Designing a minibinder against the exodeoxyribonuclease VII small subunit

Our target is the exodeoxyribonuclease VII small subunit from an Acidimicrobiaceae bacterium.

Target sequence: MTSTEKNLPSVSDLSYEDALAELQTILSALEEETVDVDLLASQVARADELIHHCRDRIDVARIQVERVVESFEQE

Starting binder: MSEEIRRARARRRSIIAIISMFDFFMEELERRAEAGGPGVAPEVRERIRELRERKARAEALLEEVDRELARLLAAQ

Computed backbone of the complex, before any changes:
Amino acid sequence: MTSTEKNLPSVSDLSYEDALAELQTILSALEEETVDVDLLASQVARADELIHHCRDRIDVARIQVERVVESFEQE
Amino acid sequence: MSEEIRRARARRRSIIAIISMFDFFMEELERRAEAGGPGVAPEVRERIRELRERKARAEALLEEVDRELARLLAAQ
Repeated sequence: MTSTEKNLPSVSDLSYEDALAELQTILSALEEETVDVDLLASQVARADELIHHCRDRIDVARIQVERVVESFEQE
Repeated sequence: MSEEIRRARARRRSIIAIISMFDFFMEELERRAEAGGPGVAPEVRERIRELRERKARAEALLEEVDRELARLLAAQ
């Protein structure tokens, strides 16, 4: 019982696929029923964090691909 | 009264987050379809259409919440 219920993993520790899965869960919860008002703020903040994390991962991947392509063109 | 405004603002923020998640998921589906080859599989197009419809409903709810918030603020 010691902390798994009170602490979500840090978003920075999540894989891209795990972040997507958690976003789907949050979306379903927010869309289907009104979540308790006290929980809405944390769910919204978590979703925002997850989206930024996913987009950052995509941006890093794009930059890395661009650098590889540029190195081939230099040669 | 003040509590009703707080709840309406929290609901408004929730709906904006929902819309942002729909936009992100549609972007992600489009990226995956492009990475998988030419054309968009019918299943992916149907999922994008479904998300677009859900987003439109969320946008309509946002308008309703904005009207409610305006009424609550005018009553203060």

All structures and outcomes here are computed, and none has been confirmed by experiment.

We begin with Ser14Asp/Phe25Tyr in the binder, and in silico, affinity falls far below that of the starting design, our first parent. Ser14 only grazes the target, while Phe25 rests against target Leu23, Gln24 and Leu27. The variant cannot be placed reliably. Both substitutions add polarity near hydrophobic side chains, so either could be responsible.

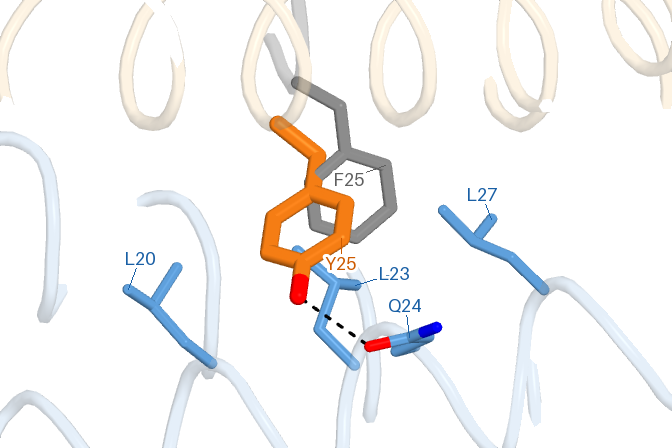
Phe25Tyr is shown with the old side chain gray, the new one orange, and target Leu20, Leu23, Gln24 and Leu27 blue. Only one of the repeated predictions is pictured each time, with dashes for its possible hydrogen bonds; some don't hold up in repeat predictions, and the text doesn't count them.

Taken as a pair, Phe22Arg/Phe25Ser is predicted to disfavor binding strongly. Both of the parent's rings touch target Leu27, and without them no convincing complex forms. A charged arginine and a small serine probably make poor covers for that leucine.

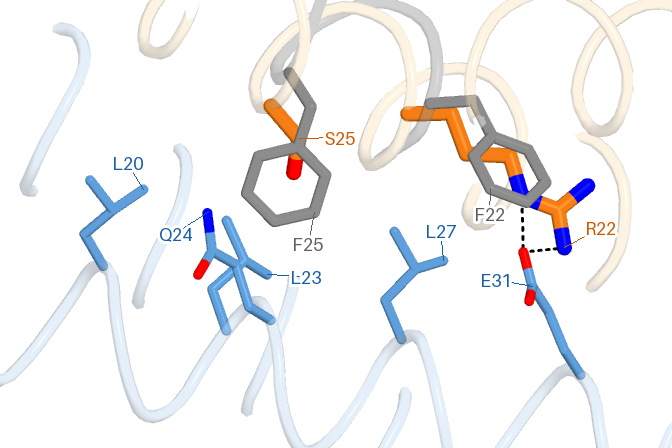
Phe22Arg/Phe25Ser appears beside target Leu23, Gln24, Leu27 and Glu31.

When Arg7Glu/Arg31Tyr is introduced, predicted binding improves. Position 7 just brushes target Val37 before and after. Arg31 leans on target Ile58, but brings its positive charge close to target Arg62; tyrosine lies against both, presumably relieving the repulsion. Binder Glu34 also gains a salt bridge to that arginine, and binder Glu28 reaches target Leu20. The contacts point to the tyrosine without isolating it, and we carry both substitutions into the new parent.

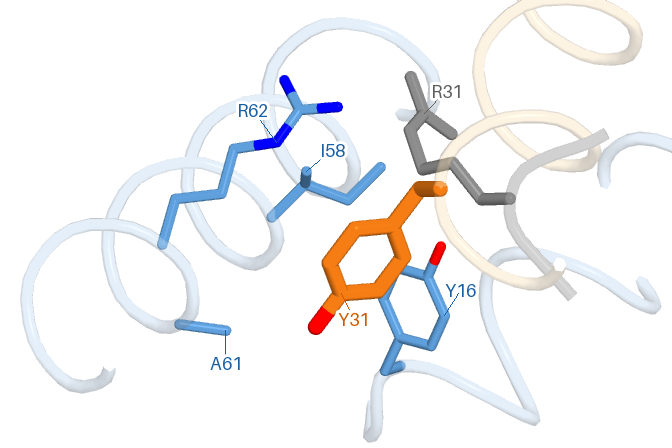
Arg31Tyr is drawn with target Tyr16, Ile58, Ala61 and Arg62.

The computed affinity of Arg13Phe/Phe24Glu drops far below the parent's. Arg13 hardly meets target Val44, but Phe24 nestles among target Leu20, Leu23, Ile51, Cys54, Arg55 and Ile58. The variant has no dependable placement, plausibly because burying a charge in this largely nonpolar pocket is costly.

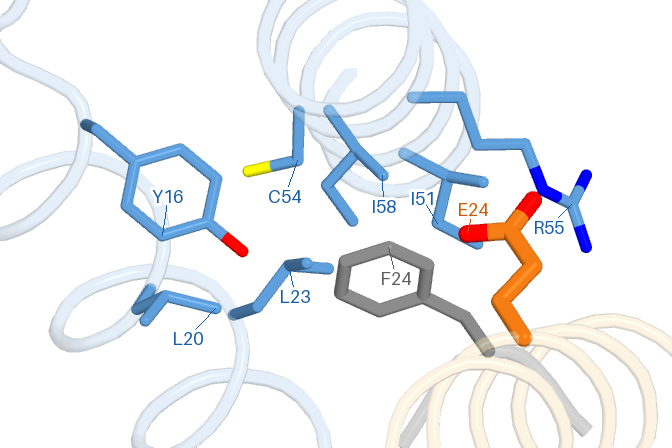
Phe24Glu is laid onto the earlier pose, among target Leu20, Leu23, Ile51 and Ile58.

Together, Arg11Asn/Tyr31Val appears to disfavor modelled binding heavily. Arg11 forms a salt bridge with target Glu33, whereas asparagine finds no lasting partner. Valine scarcely reaches target Ile58 and Arg62, where the tyrosine lay. Either loss could matter.

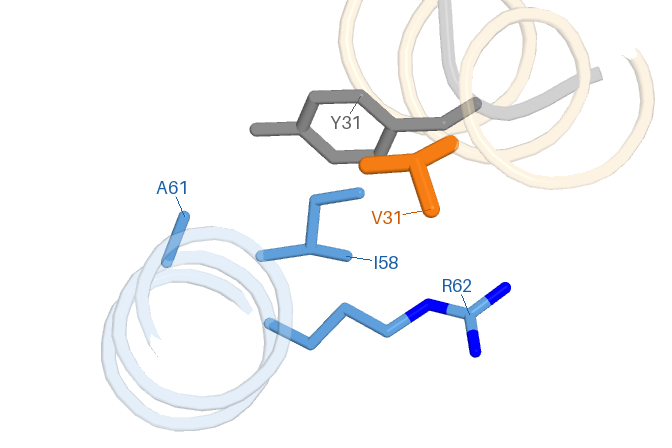
Tyr31Val faces target Ile58, Ala61 and Arg62.

With Ser20Ala/Phe25Trp in the parent, predicted binding declines sharply. Ser20 only skims target Ile51, while Phe25 fits against target Leu23, Gln24 and Leu27. Tryptophan may be too bulky there, though the variant yields no trustworthy structure to check.

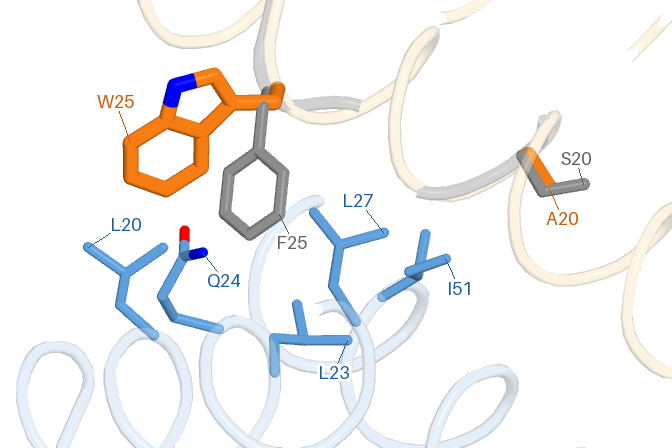
Ser20Ala/Phe25Trp is overlaid on the earlier pose near target Leu23, Gln24, Leu27 and Ile51.

In silico, the affinity of Arg11Asp/Glu27Arg is far lower than the parent's. Arg11 pairs with target Glu33, and Glu27 with target Arg55. Reversing both charges would turn attraction into repulsion, which may explain why no reliable complex emerges.

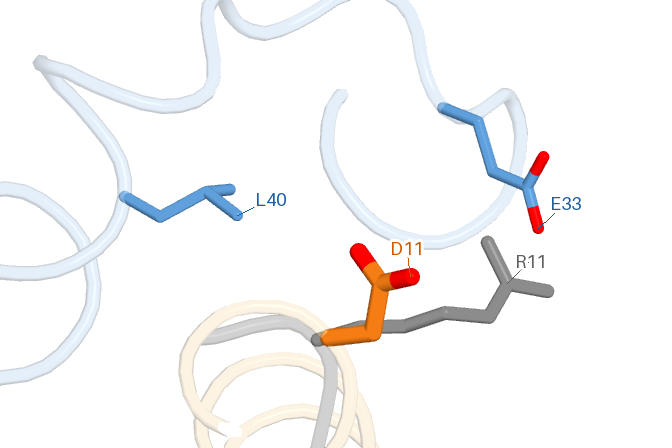
Arg11Asp is superimposed on the earlier pose beside target Glu33 and Leu40.

Taken together, Met21Ile/Glu59Gln is predicted to favor binding. Isoleucine keeps methionine's contacts with target Leu23, Leu27 and Ala47 and gives up Ile26, while binder Ala10 settles against target Val37. Position 59, on the binder's second helix, has no persistent target contact in either form. The less flexible isoleucine may fit more economically, but the contacts do not settle the cause. Both substitutions pass into the new parent.

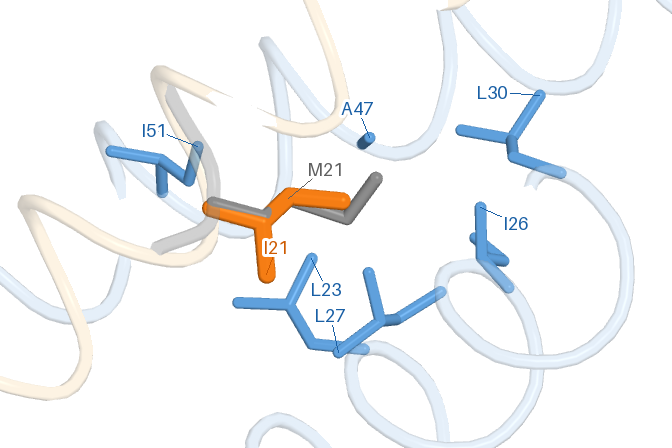
Met21Ile sits among target Leu23, Ile26, Leu27 and Ala47.

When we introduce Phe24Gln/Glu28Lys, modelled binding declines steeply. The design removes the ring from the pocket around target Leu23 and Ile58, along with a glutamate that hydrogen-bonds to target Tyr16 and touches Leu20. Its placement is uncertain, and both losses plausibly contribute.

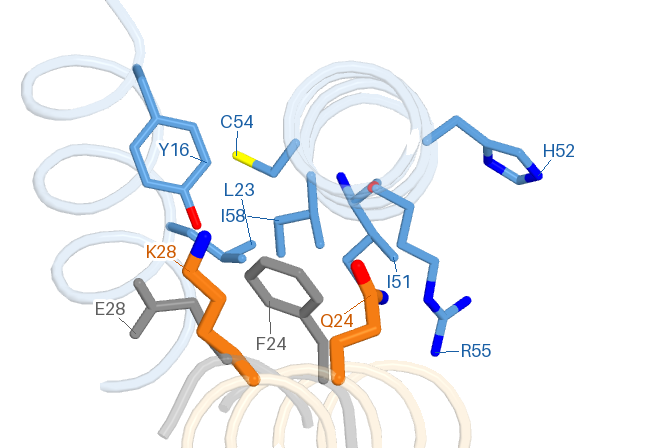
Phe24Gln/Glu28Lys is laid onto the earlier pose with target Tyr16, Leu23, Ile51 and Ile58.

The computed affinity of Ala10Val/Tyr31Arg declines relative to the parent. Valine touches target Val37 just as alanine does. Arginine keeps target Ile58 but loses Arg62, and the binder's Glu34 salt bridge and Glu28 contact with target Leu20 disappear. Undoing those earlier gains strengthens the case for tyrosine.

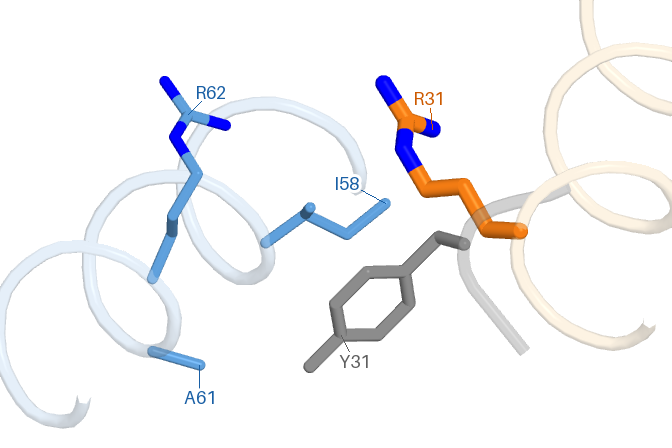
Tyr31Arg is shown against target Ile58, Ala61 and Arg62.

As a pair, Ala10Tyr/Phe25Glu is expected to disfavor binding greatly. It puts a large ring where alanine meets target Val37, and a charge where phenylalanine covers target Leu23 and Leu27. No credible arrangement results; crowding, charge burial or both could be at work.

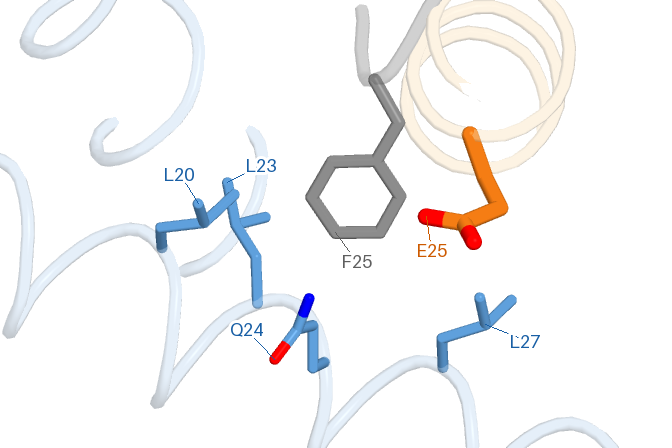
Phe25Glu appears with target Leu20, Leu23, Gln24 and Leu27.

When Tyr31Gln/Arg32His enters the parent, predicted binding declines. Glutamine merely grazes target Ile58 and lets go of Arg62, and histidine loses arginine's faint touch on target Tyr16 and Leu20. Binder Glu28 also leaves that leucine. A flexible amide seems a poor stand-in for the ring.

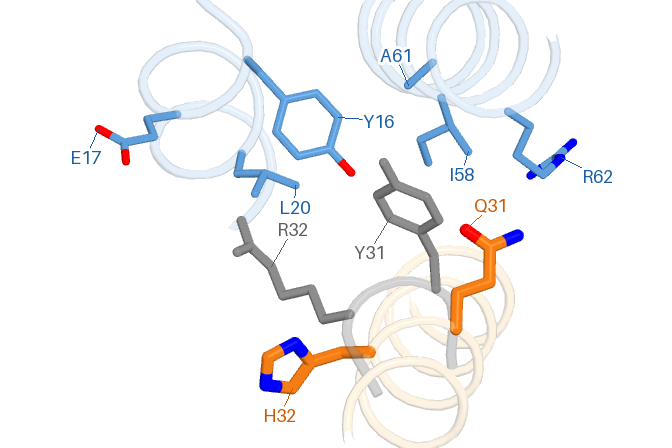
Tyr31Gln/Arg32His is drawn near target Tyr16, Leu20, Ile58 and Arg62.

In silico, Ile21Trp/Arg32Phe has much weaker affinity than the parent. Arg32 is peripheral, but Ile21 is tucked against target Leu23, Leu27 and Ala47. Tryptophan probably overfills that space, although the variant cannot be positioned with confidence.

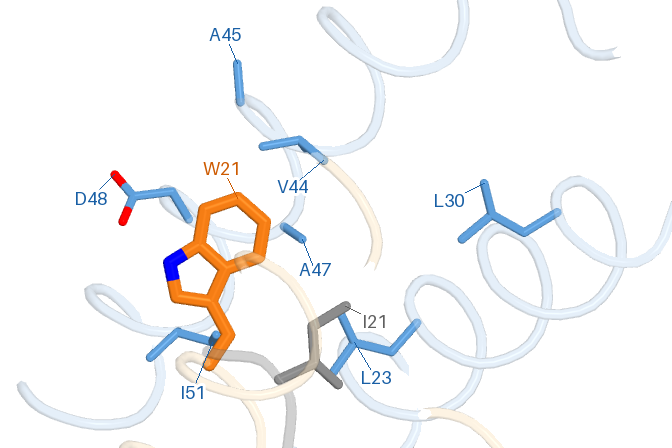
Ile21Trp is shown among target Leu23, Leu30, Val44 and Ala47.

In combination, Ile21Val/Arg32His appears to disfavor computed binding strongly. Valine keeps target Leu23 and Leu27 but misses Ala47, and histidine makes no stable contact. Farther along the binder, Tyr31 loses target Ile58 and Glu34 loses target Arg62. The histidine also featured in a milder decline, so we may suspect that valine is too small.

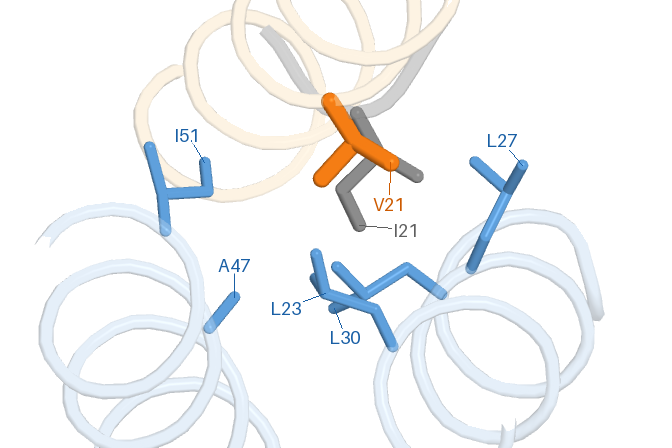
Ile21Val lies beside target Leu23, Leu27 and Ala47.

With Glu7Ile/Ala17Ile introduced, predicted binding holds steady. Position 7 trades contact with target Val35 for a light touch on Val37, while Ile17 extends beyond target Val44 to Ala47 and Asp48. However, binder Ile21 loses target Ala47, and binder Ile18 loses target Glu31. Gains and losses may cancel, and the parent stays.

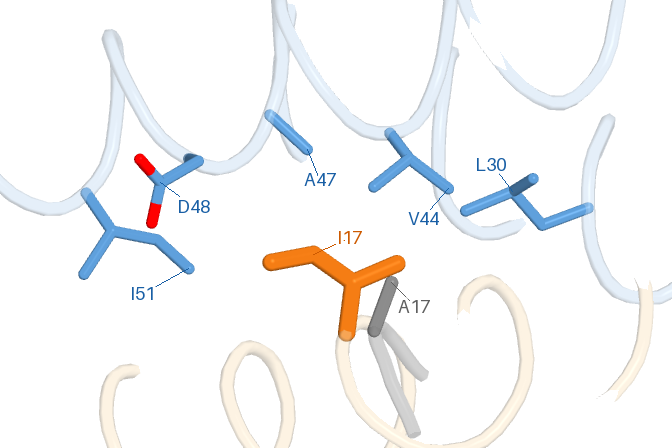
Ala17Ile faces target Val44, Ala47 and Asp48.

The modelled affinity of Arg6Phe/Phe22Tyr is on par with the parent's. Phe6 rests on target Val37, which arginine only brushes. Tyr22 keeps target Leu27 and adds a hydrogen bond to target Glu31, and binder Ser14 gains one to the backbone of target Leu30. In exchange, binder Arg54 loses its salt bridge to target Glu31, and binder Ala10 and Ala17 lose their packing. We keep the parent.

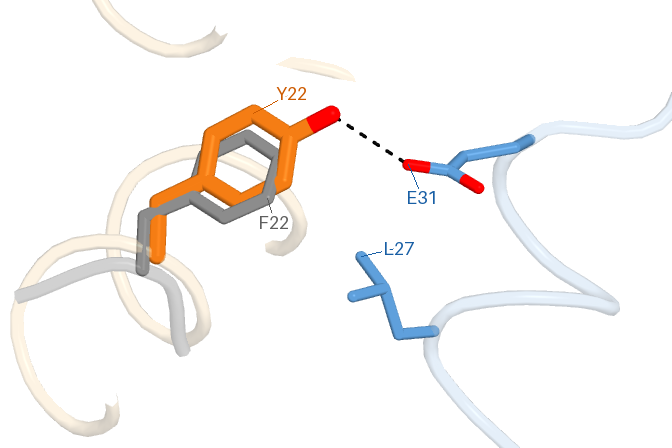
Phe22Tyr is drawn with target Leu27 and Glu31.

Taken jointly, Arg11Leu/Tyr31His is predicted to disfavor binding severely. In this parent, Arg11 only skims target Leu40, while Tyr31 covers target Ile58 and Arg62. The variant finds no reliable placement. Histidine's smaller, more polar ring may cover that patch poorly, but losing the arginine could also count.

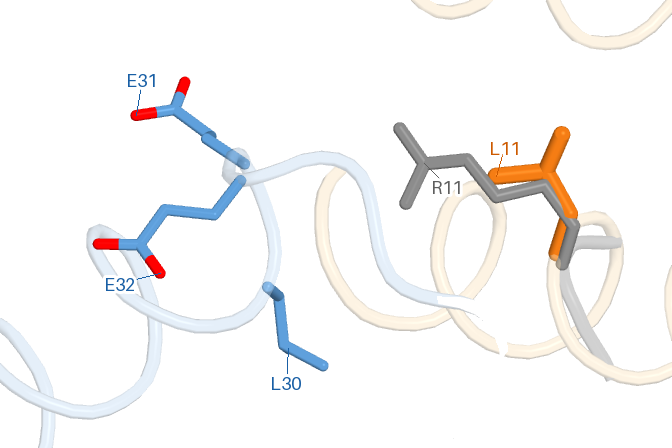
Arg11Leu is overlaid on the earlier pose near target Leu30, Glu31 and Glu32.

When Ala17Leu/Tyr31Phe is introduced, computed binding stays about the same. Leu17 adds target Leu30 and Ala47 to alanine's contact with Val44, although binder Ile21 loses target Ala47 and binder Ala10 loses target Val37. Phe31 keeps target Ile58 and Arg62 and adds Ala61, suggesting that the ring matters more than the hydroxyl. Neither substitution is carried forward.

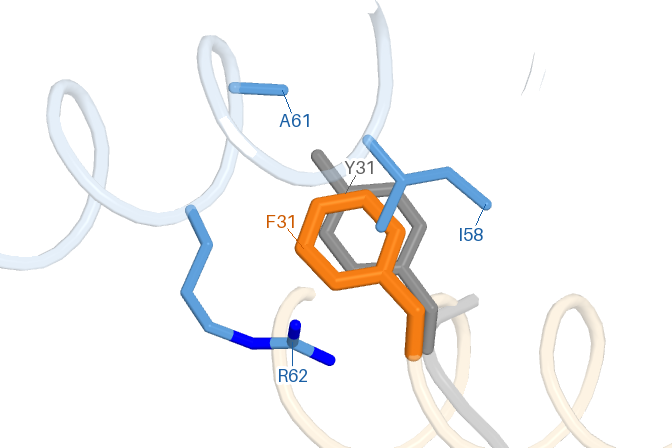
Tyr31Phe appears beside target Ile58, Ala61 and Arg62.

The best design overall is therefore Arg7Glu/Met21Ile/Arg31Tyr/Glu59Gln, with a confidently modelled interface and far better predicted binding than the start.

Final sequence: MSEEIREARARRRSIIAIISIFDFFMEELEYRAEAGGPGVAPEVRERIRELRERKARAQALLEEVDRELARLLAAQ

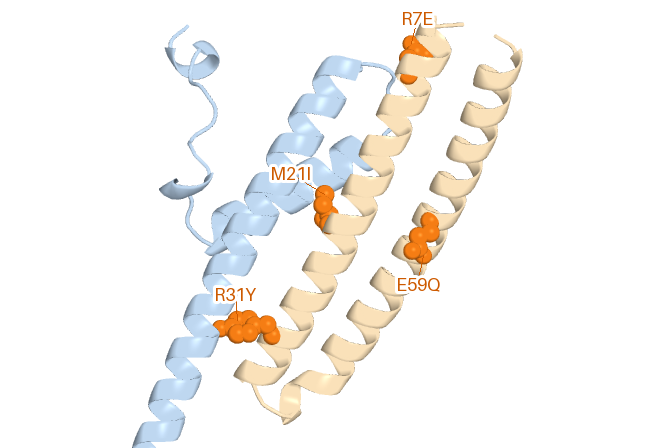
The final complex shows the target in pale blue and the binder in pale orange, with side chains that differ from the start as orange spheres.

So what does this target want? The predictions favor a hydrophobic face on the binder's first helix: Ile18, Ile21, Phe22 and Phe25 around target Leu27, and Phe24 in the pocket lined by target Leu20, Leu23, Ile51 and Ile58. Binder position 21 seems best served by isoleucine, and position 31 by tyrosine or phenylalanine. Around that face, binder Glu27, Glu34 and Arg54 pair with target Arg55, Arg62 and Glu31, respectively, and binder Glu28 hydrogen-bonds to target Tyr16. Larger aliphatic residues at binder position 17 and tyrosine at 22 appear tolerated, without clear gain.

Because the substitutions came in pairs, advice on any single position is an inference. With that caution, the predictions favor keeping those salt bridges and the binder's Arg11, and avoiding polar residues at 24, replacements for Phe25, tryptophan or valine at 21, and smaller or more polar side chains at 31.